Target: Elongation factor Ts from Bacteria; the sequence shown may be a single domain.

Target sequence: MARTDEFKTLVNNIAMQIAAMSPRYVRREDIPESVIAHEREVFRAQALEEGKPEAVVDRIVEGRIEKFYQEACLLEQAFIRDEERTVDDIIKDAITRTGENMLVRRFARFQLGESLEA

Starting binder, a nanobody: QVQLQESGGGLVQAGGSLRLSCKASGIRSIIYQMTWYRQAPGKERELVALIYRSGRTYTVDSVKGRFTISRDNVQNTVYLEMNNLKPEDTAVYYCNAQILKNDREYWGQGTQVTVSS

Predicted starting complex, target first:
């Protein structure tokens, strides 16, 4: 009984996360390569315009790309109800506590992806 | 309050190994990047290695192959495994954490590493 309620709570929390934080992707692997290439070009131009030395521009760009992942990808976002943890952390904890790992993993992979595409 | 606590420094003979640790506590946000810096006497502080929350890393050429950075995202702890240490690695090693929300940085107090020849 408590395990089923925890799963329903997880689903509701993630729905609220999507509504509040507007992730564009579920996970970083879902981002088209062309989108990443474009973001790199933008960040490189910005770093050079800011006067950053060329010797460090590539490292700066990679850091900005990592931040982009953490803002655009649902699983990497800070969870709105506990900003010390990501949505992925919340899902993994739910799997551990409920023992429902196959159901929760399937939900995270397929149903969350459909929610963002709809 | 926010604290970054380095440990694992000390005196070691050339060719030896040390493992540095840095635990971040009191941070109420995602730490997207953790970094080790070092500063030798009379020199500017320099980047040694960094690691993102994803596990992706960058290590400077002078220690590549000898130093390995890793992190535990649950405990907010970063490690620096230092092998085949050389006298030129002697420095104070500083831990740095950078926050996703506002790019705010936090620094540790540093831990001394001394490599004798």

Residues are numbered sequentially along each chain. Every structure and every outcome below was computed: a model's judgement of the predicted interface decided each comparison, and no assay was run.

### Leu50Arg + Tyr52Leu

Both mutations fell in the binder's CDR2. Leu50 packed against target Arg59. Tyr52 packed on target Gly63 and Glu66, and its side chain hydrogen-bonded to the backbone of Gly63.

Carrying Leu50Arg + Tyr52Leu, the binder was predicted to attach to the target much less firmly, so the starting design remained the baseline. The model found no reliable placement for the variant, leaving no new contacts to read. A likely reason is that Arg50 put positive charge beside Arg59 while Leu52 could not replace the tyrosine's hydrogen bond; the pair cannot be separated.

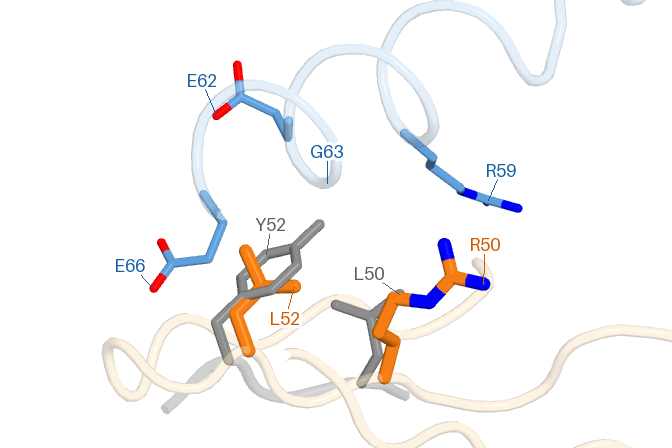
Leu50Arg and Tyr52Leu near target residues Arg59, Glu62, Gly63 and Glu66, with the old side chains in gray, the new ones in orange and the target's residues in blue. In every panel, a dashed line is a polar contact in that particular model; the discussion ignores those that don't recur across predictions.

### Ile27Arg + Tyr52Phe

Ile27, in CDR1, made only slight contact with target Glu84. Tyr52 again supplied the packing on Gly63 and Glu66 and the hydrogen bond to the Gly63 backbone. Phenylalanine keeps the aromatic ring but lacks the hydroxyl.

Computed Ile27Arg + Tyr52Phe vs. the baseline: strongly negative for binding. The baseline stood. With no dependable docked arrangement, the contacts could not show which mutation did the damage. Loss of the Tyr52 hydrogen bond may have contributed.

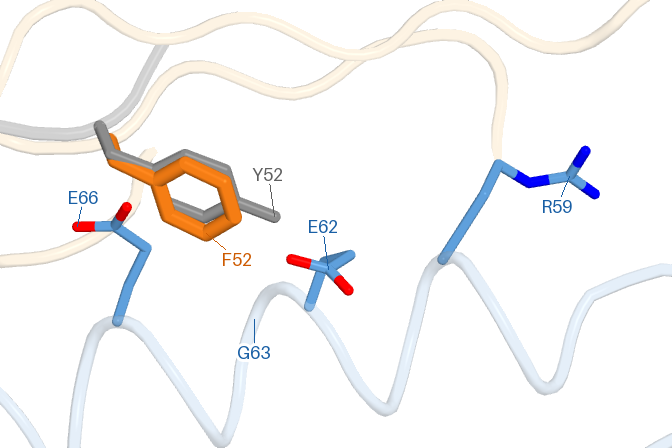
Tyr52Phe beside target residues Arg59, Glu62, Gly63 and Glu66.

### Ile30Asn + Tyr52His

Ile30 sat in CDR1, packed among target Ala78, Glu84, Arg85 and Thr86, while its backbone hydrogen-bonded to the backbone of Glu83. Tyr52 held its place on Gly63 and Glu66. This variant made the first position polar and exchanged the second for a smaller ring.

According to the prediction, Ile30Asn + Tyr52His made the binder much worse at holding the target, and the baseline did not change. The modelled complex was too uncertain to yield contacts. Asparagine probably suited the packed site at position 30 less well than a greasy side chain, though the histidine may share the blame.

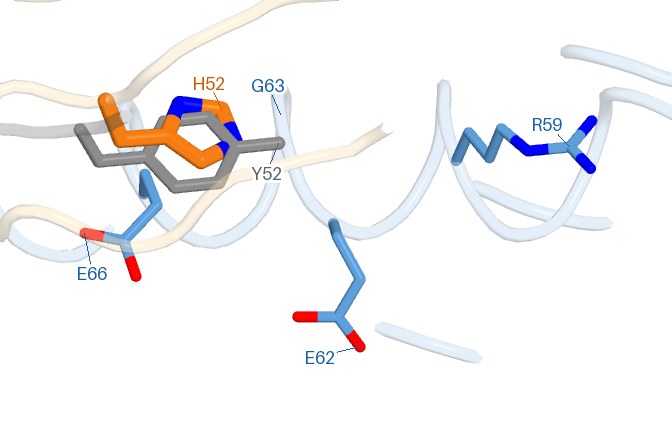
Tyr52His beside target residues Arg59, Glu62, Gly63 and Glu66.

### Ser54Phe + Asp103Glu

Ser54, in CDR2, hydrogen-bonded to target Glu66. Asp103, in CDR3, formed a salt bridge with target Lys67. Phenylalanine is large and cannot form a side-chain hydrogen bond of that kind; glutamate keeps aspartate's charge on a longer side chain.

Carrying Ser54Phe + Asp103Glu, the binder was predicted to attach to the target much less firmly. It was set aside. No trustworthy pose emerged. The loss of serine's small polar group is a plausible cause, but the effect of Asp103Glu was not isolated.

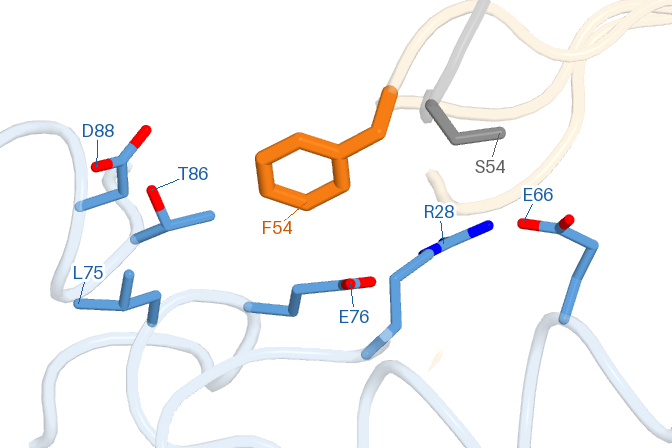
Ser54Phe near target residues Arg28, Glu66, Leu75, Glu76, Thr86 and Asp88.

### Ser29Thr + Tyr52His

Ser29, in CDR1, touched target Glu83 and Glu84 only lightly. Threonine adds one methyl group and keeps the hydroxyl. Tyr52 was again replaced by histidine, putting its Gly63 hydrogen bond and its packing at stake.

Computed Ser29Thr + Tyr52His vs. the baseline: strongly negative for binding. The starting design was still the one to beat. The prediction did not settle on a binding mode. Since Ser29Thr is a modest change, losing Tyr52 is the likelier cause, but this remains an inference.

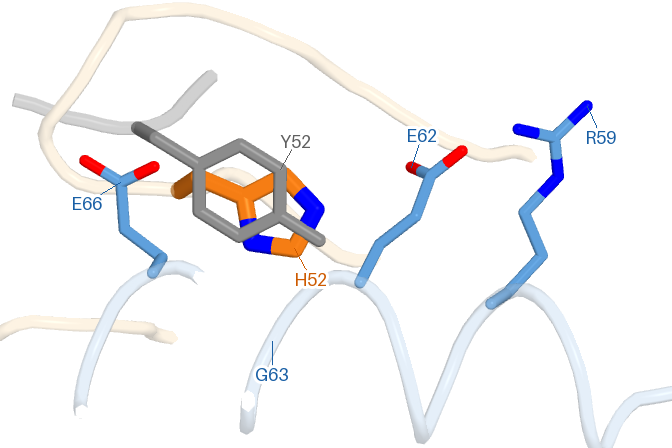
Tyr52His, here paired with Ser29Thr, beside target residues Arg59, Glu62, Gly63 and Glu66.

### Arg53His + Tyr58Asp

Both positions lie in CDR2. Arg53 packed on target Thr86 and formed a salt bridge with Asp89. Tyr58 packed on target Arg59. The variant gave up a positive charge at one position and introduced a negative one at the other.

According to the prediction, Arg53His + Tyr58Asp made the binder better at holding the target, and it became the new baseline. His53 made only light contact with Gln70 and Thr86, whereas Asp58 still packed on Arg59 and added a salt bridge to it. That opposite-charge pairing probably helped, perhaps outweighing the lost Asp89 contact.

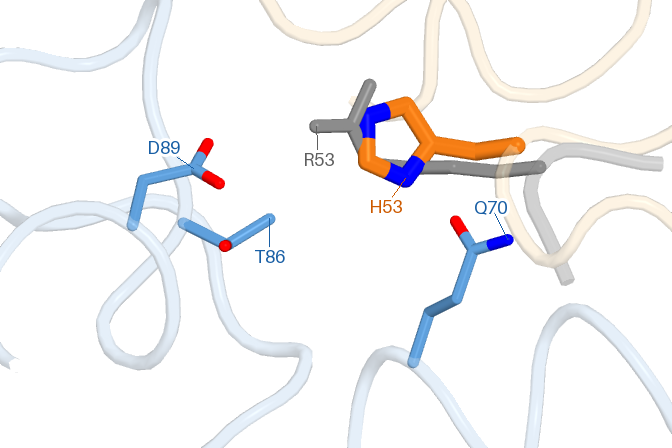
Arg53His near target residues Gln70, Thr86 and Asp89.

### Ser29Tyr + Asp58Phe

Starting from the improved baseline, Ser29 still only grazed Glu83 and Glu84, and Asp58 both packed on Arg59 and paired with its charge. Both replacements were large aromatic residues.

Carrying Ser29Tyr + Asp58Phe, the binder was predicted to attach to the target much less firmly, so Asp58 and Ser29 were retained. Tyr29 gained packing on Glu83, and Phe58 still packed on Arg59 but had no charge for a salt bridge. That loss may explain part of the decline; the contacts do not account for its full size.

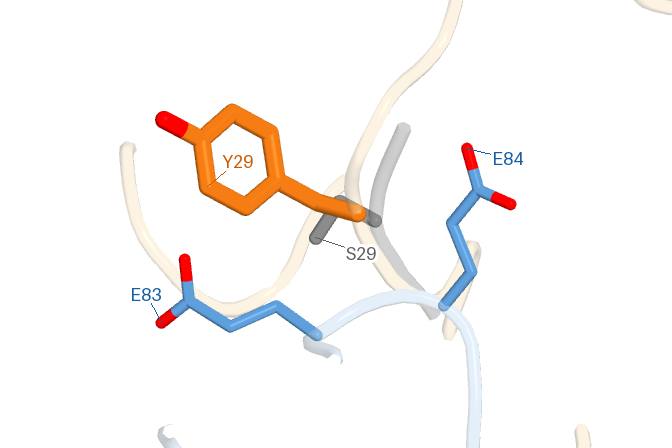
Ser29Tyr near target residues Glu83 and Glu84.

### Arg56Thr + Asp58Tyr

In the baseline, Arg56 of CDR2 formed salt bridges with target Glu62 and Glu66 and packed on Glu66. Asp58 carried the salt bridge to Arg59. The second mutation restored the starting residue at position 58.

Computed Arg56Thr + Asp58Tyr vs. the baseline: strongly negative for binding. The baseline was kept. Thr56 made only faint contact with Arg28 and Glu66, while Tyr58 packed on Arg59 without a salt bridge. The variant thus lost charge pairing at both positions, a likely reason for the drop.

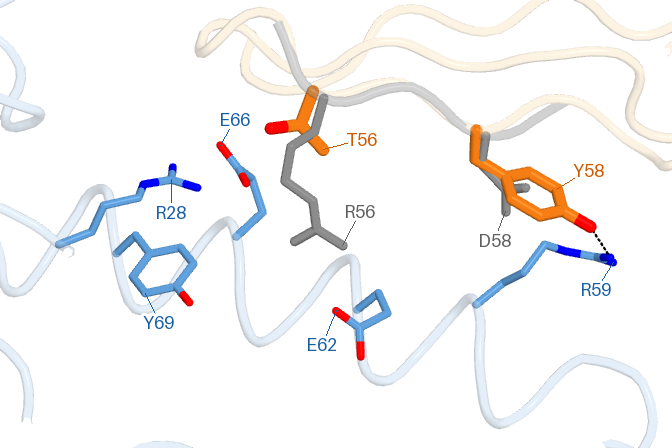
Arg56Thr and Asp58Tyr near target residues Arg28, Arg59, Glu62, Glu66 and Tyr69.

### Arg28Lys + Ile30Leu

Arg28, in CDR1, packed on target Glu84 and formed a salt bridge with it. Ile30 packed on Ala78, Glu84 and Arg85, with its backbone bonded to that of Glu83. Both mutations were conservative: one kept the positive charge, the other the greasy character.

According to the prediction, Arg28Lys + Ile30Leu made the binder no better or worse at holding the target. The pair was not carried forward. Lys28 only brushed Glu83 and Glu84, but Leu30 packed on Ala78 and Thr86 and kept the backbone hydrogen bond. Similar chemistry at position 30 probably preserved much of this contact region.

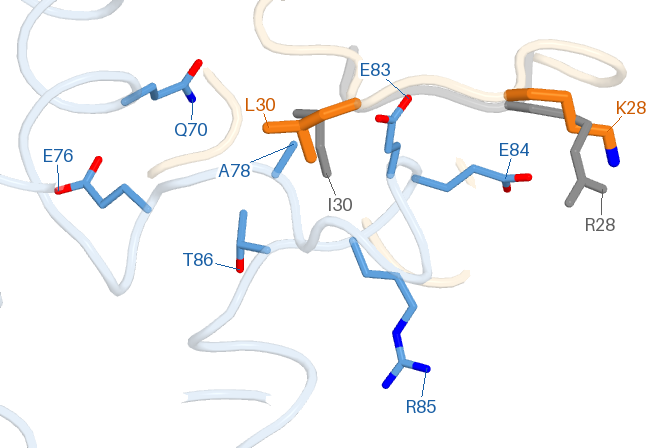
Arg28Lys and Ile30Leu near target residues Gln70, Glu76, Ala78, Glu83, Glu84, Arg85 and Thr86.

### Tyr52Phe + Leu100Phe

Tyr52 kept its established role at Gly63 and Glu66. Leu100, in CDR3, packed on target Gln70. Phenylalanine removed the hydroxyl at position 52 and added bulk at position 100.

Carrying Tyr52Phe + Leu100Phe, the binder was predicted to attach to the target less firmly, and the baseline held. Phe52 still packed on Gly63 and Glu66 but lost the hydrogen bond. Phe100 reached Lys67, Gln70 and Glu71. More packing at position 100 did not rescue the variant, so the missing hydrogen bond is a reasonable suspect.

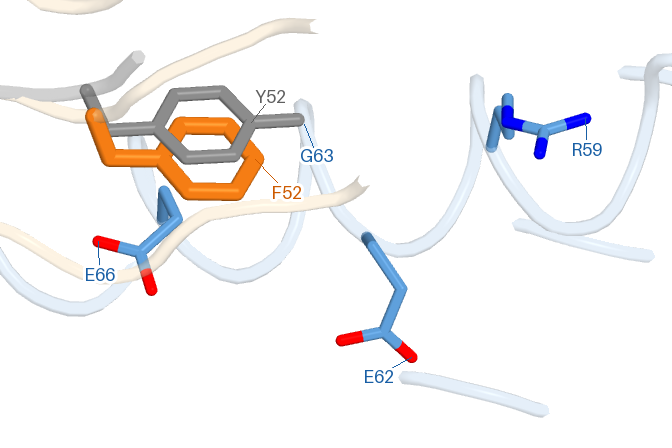
Tyr52Phe, here paired with Leu100Phe, beside target residues Arg59, Glu62, Gly63 and Glu66.

### Tyr52Gly + Leu100Tyr

The same two positions changed again. Glycine removed the whole side chain that packed on Gly63 and Glu66 and bonded to the Gly63 backbone. At position 100, tyrosine replaced the leucine resting on Gln70.

Computed Tyr52Gly + Leu100Tyr vs. the baseline: strongly negative for binding. Neither mutation was kept. The modelled interface was not dependable enough to list contacts. Glycine could supply neither the ring nor the hydrogen bond of Tyr52, which probably mattered; the part played by Tyr100 is unknown.

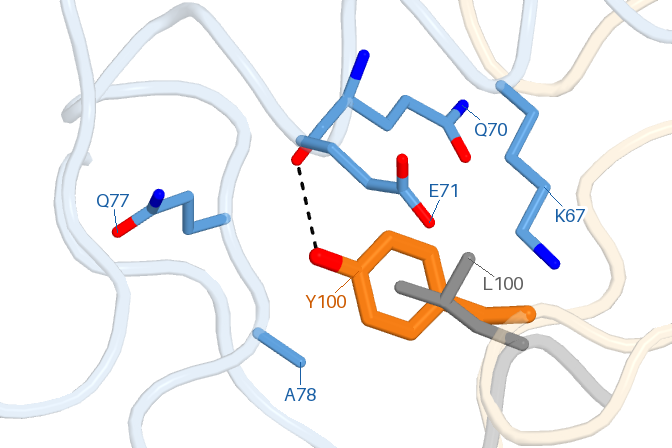
Leu100Tyr near target residues Lys67, Gln70, Glu71, Gln77 and Ala78.

### Ser29Val + Tyr32Lys

Both mutations were in CDR1. Ser29 lay lightly against Glu83 and Glu84, and Tyr32 packed on target Lys67. Valine removed a hydroxyl; lysine replaced an aromatic ring with a positive charge.

According to the prediction, Ser29Val + Tyr32Lys made the binder much worse at holding the target. The baseline was unaffected. Its binding position could not be predicted with confidence. Placing Lys32 near the like-charged Lys67 is a probable problem, although Ser29Val was not tested separately.

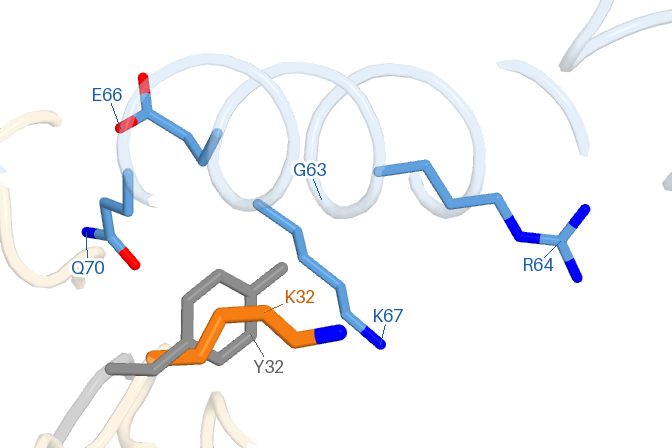
Tyr32Lys near target residues Gly63, Arg64, Glu66, Lys67 and Gln70.

### Ile30Arg + Ser54Asn

Ile30 was packed on Ala78, Glu84 and Arg85 and held Glu83 through its backbone. Ser54 hydrogen-bonded to Glu66. The variant put a long, charged side chain at the first position and a larger polar one at the second.

Carrying Ile30Arg + Ser54Asn, the binder was predicted to attach to the target much less firmly, and the baseline stayed in place. No clear pose was available. Arginine may have fitted poorly where Ile30 had packed, with Arg85 nearby, but Ser54Asn could also have contributed.

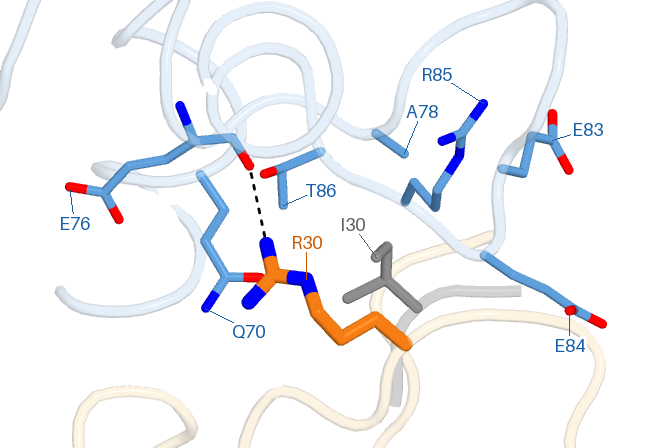
Ile30Arg near target residues Gln70, Glu76, Ala78, Glu83, Glu84, Arg85 and Thr86.

### Arg28Leu + Ser54Lys

Arg28 packed on and paired with Glu84, and Ser54 hydrogen-bonded to Glu66. Leucine removed the first charge, while lysine introduced one at position 54.

Computed Arg28Leu + Ser54Lys vs. the baseline: strongly negative for binding. Both original residues stayed. Leu28 made only light contact with Glu83 and Glu84. Lys54 packed on Glu76 and formed a salt bridge with Asp88, but the Glu66 hydrogen bond was gone. The new salt bridge evidently did not make up for the losses in the prediction.

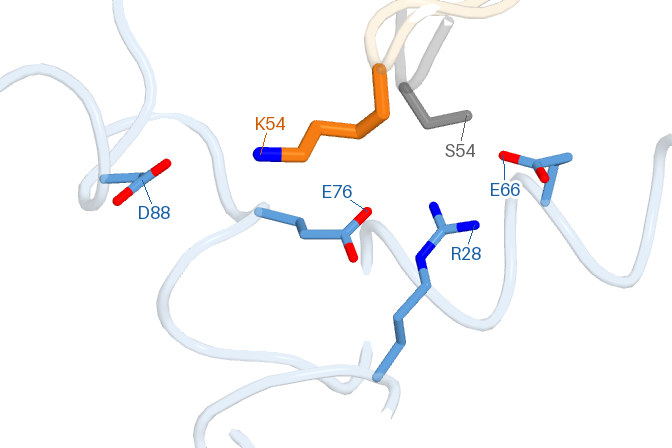
Ser54Lys near target residues Arg28, Glu66, Glu76 and Asp88.

### Tyr32Leu + Arg56Lys

Tyr32 packed on Lys67. Arg56 bridged Glu62 and Glu66 and packed on the latter. Leucine kept a greasy surface at position 32, and lysine kept the positive charge at position 56.

According to the prediction, Tyr32Leu + Arg56Lys made the binder better at holding the target, and both mutations entered the baseline. Leu32 packed on Glu66 as well as Lys67. Lys56 retained the salt bridge with Glu62 but not the one with Glu66. The wider packing at position 32 may have offset that loss.

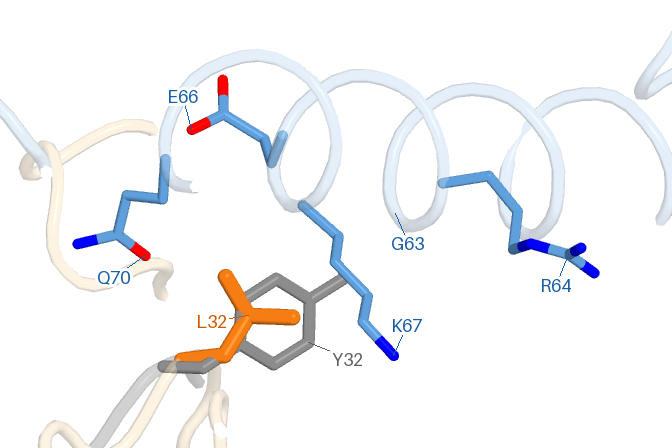
Tyr32Leu near target residues Gly63, Arg64, Glu66, Lys67 and Gln70.

### Ser29Leu + Ser54Gln

Ser29 still had only slight contact with Glu83 and Glu84, and Ser54 still hydrogen-bonded to Glu66. Leucine made position 29 bulkier and greasy; glutamine kept position 54 polar but lengthened it.

Carrying Ser29Leu + Ser54Gln, the binder was predicted to attach to the target much less firmly. The baseline carried on unchanged. The variant had no well-defined modelled interface. Glutamine's extra size may have disturbed the spot occupied by Ser54, but the two mutations cannot be told apart.

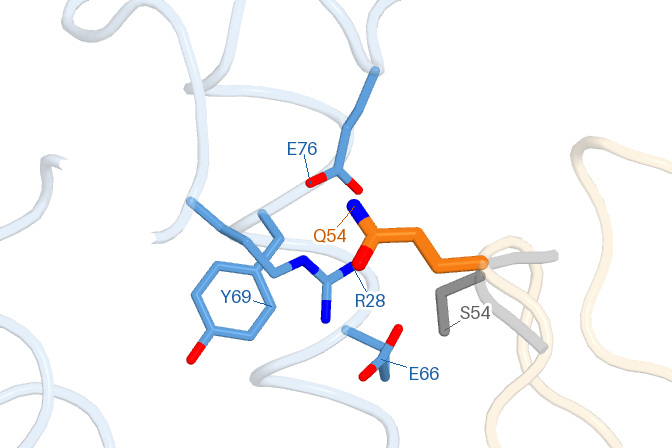
Ser54Gln near target residues Arg28, Glu66, Tyr69 and Glu76, with the variant laid onto the earlier design's pose.

### Leu32Phe + Gln98Ile

Leu32 packed on Glu66 and Lys67. Gln98, in CDR3, had no steady contact with the target. The variant put an aromatic ring at position 32 and exchanged a polar side chain for a greasy one at position 98.

Computed Leu32Phe + Gln98Ile vs. the baseline: positive for binding. Both mutations were carried forward. Phe32 packed on the same two target residues, Ile98 still made no steady contact, and Lys56 gained packing on Glu66. The ring's added surface may have helped, but the contacts do not reveal how much either mutation contributed.

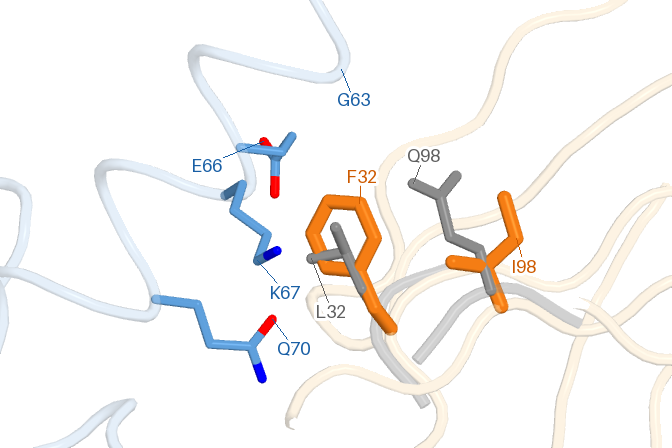
Leu32Phe and Gln98Ile near target residues Gly63, Glu66, Lys67 and Gln70.

### The final design

The last variant was the overall best, and its predicted binding was far better than that of the starting design. It combined Tyr32Phe, Arg53His, Arg56Lys, Tyr58Asp and Gln98Ile.

Final binder: QVQLQESGGGLVQAGGSLRLSCKASGIRSIIFQMTWYRQAPGKERELVALIYHSGKTDTVDSVKGRFTISRDNVQNTVYLEMNNLKPEDTAVYYCNAIILKNDREYWGQGTQVTVSS

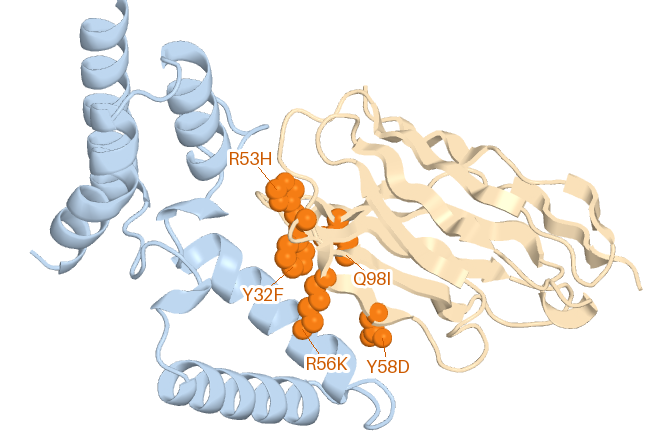
The whole final complex, with the target in pale blue, the binder in pale orange and the side chains that differ from the start as orange spheres.

### What this target wants from a binder

The predictions favor a binder that matches the target's mixed charges while keeping a few packed and hydrogen-bonded anchors.

Tyr52 is the most consistent anchor: leucine, phenylalanine, histidine and glycine all accompanied losses. Keep both its ring, for Gly63 and Glu66, and its hydroxyl, for the Gly63 backbone. Keep Ser54 small and polar beside Glu66; phenylalanine, asparagine, lysine and glutamine all appeared in losing variants. Each of these changes had a partner, so the evidence is consistent but not isolated.

Opposite charges suit the helical surface. Position 58 favors aspartate facing Arg59, and position 56 favors a positive side chain facing Glu62 and Glu66. In the final model, Lys101 and Asp103 also pair with Glu83 and Lys67. Avoid adding positive charge near Arg59 or Lys67.

Position 30 favors a greasy side chain: leucine was tolerated, while asparagine and arginine came with large losses. Position 32 favors leucine or phenylalanine packed on Glu66 and Lys67, not lysine. Leu100 is best left alone, since both aromatic replacements appeared in losing pairs.

Some lessons stay open. Every change at Ser29 accompanied a large loss despite its slight contacts, so keeping it is prudent, though the reason is unclear. His53 and Ile98 belong to winning pairs, but their separate effects are unknown. Finally, added contacts are no guarantee: Phe100 and Lys54 both gained some, yet their variants were predicted to bind worse.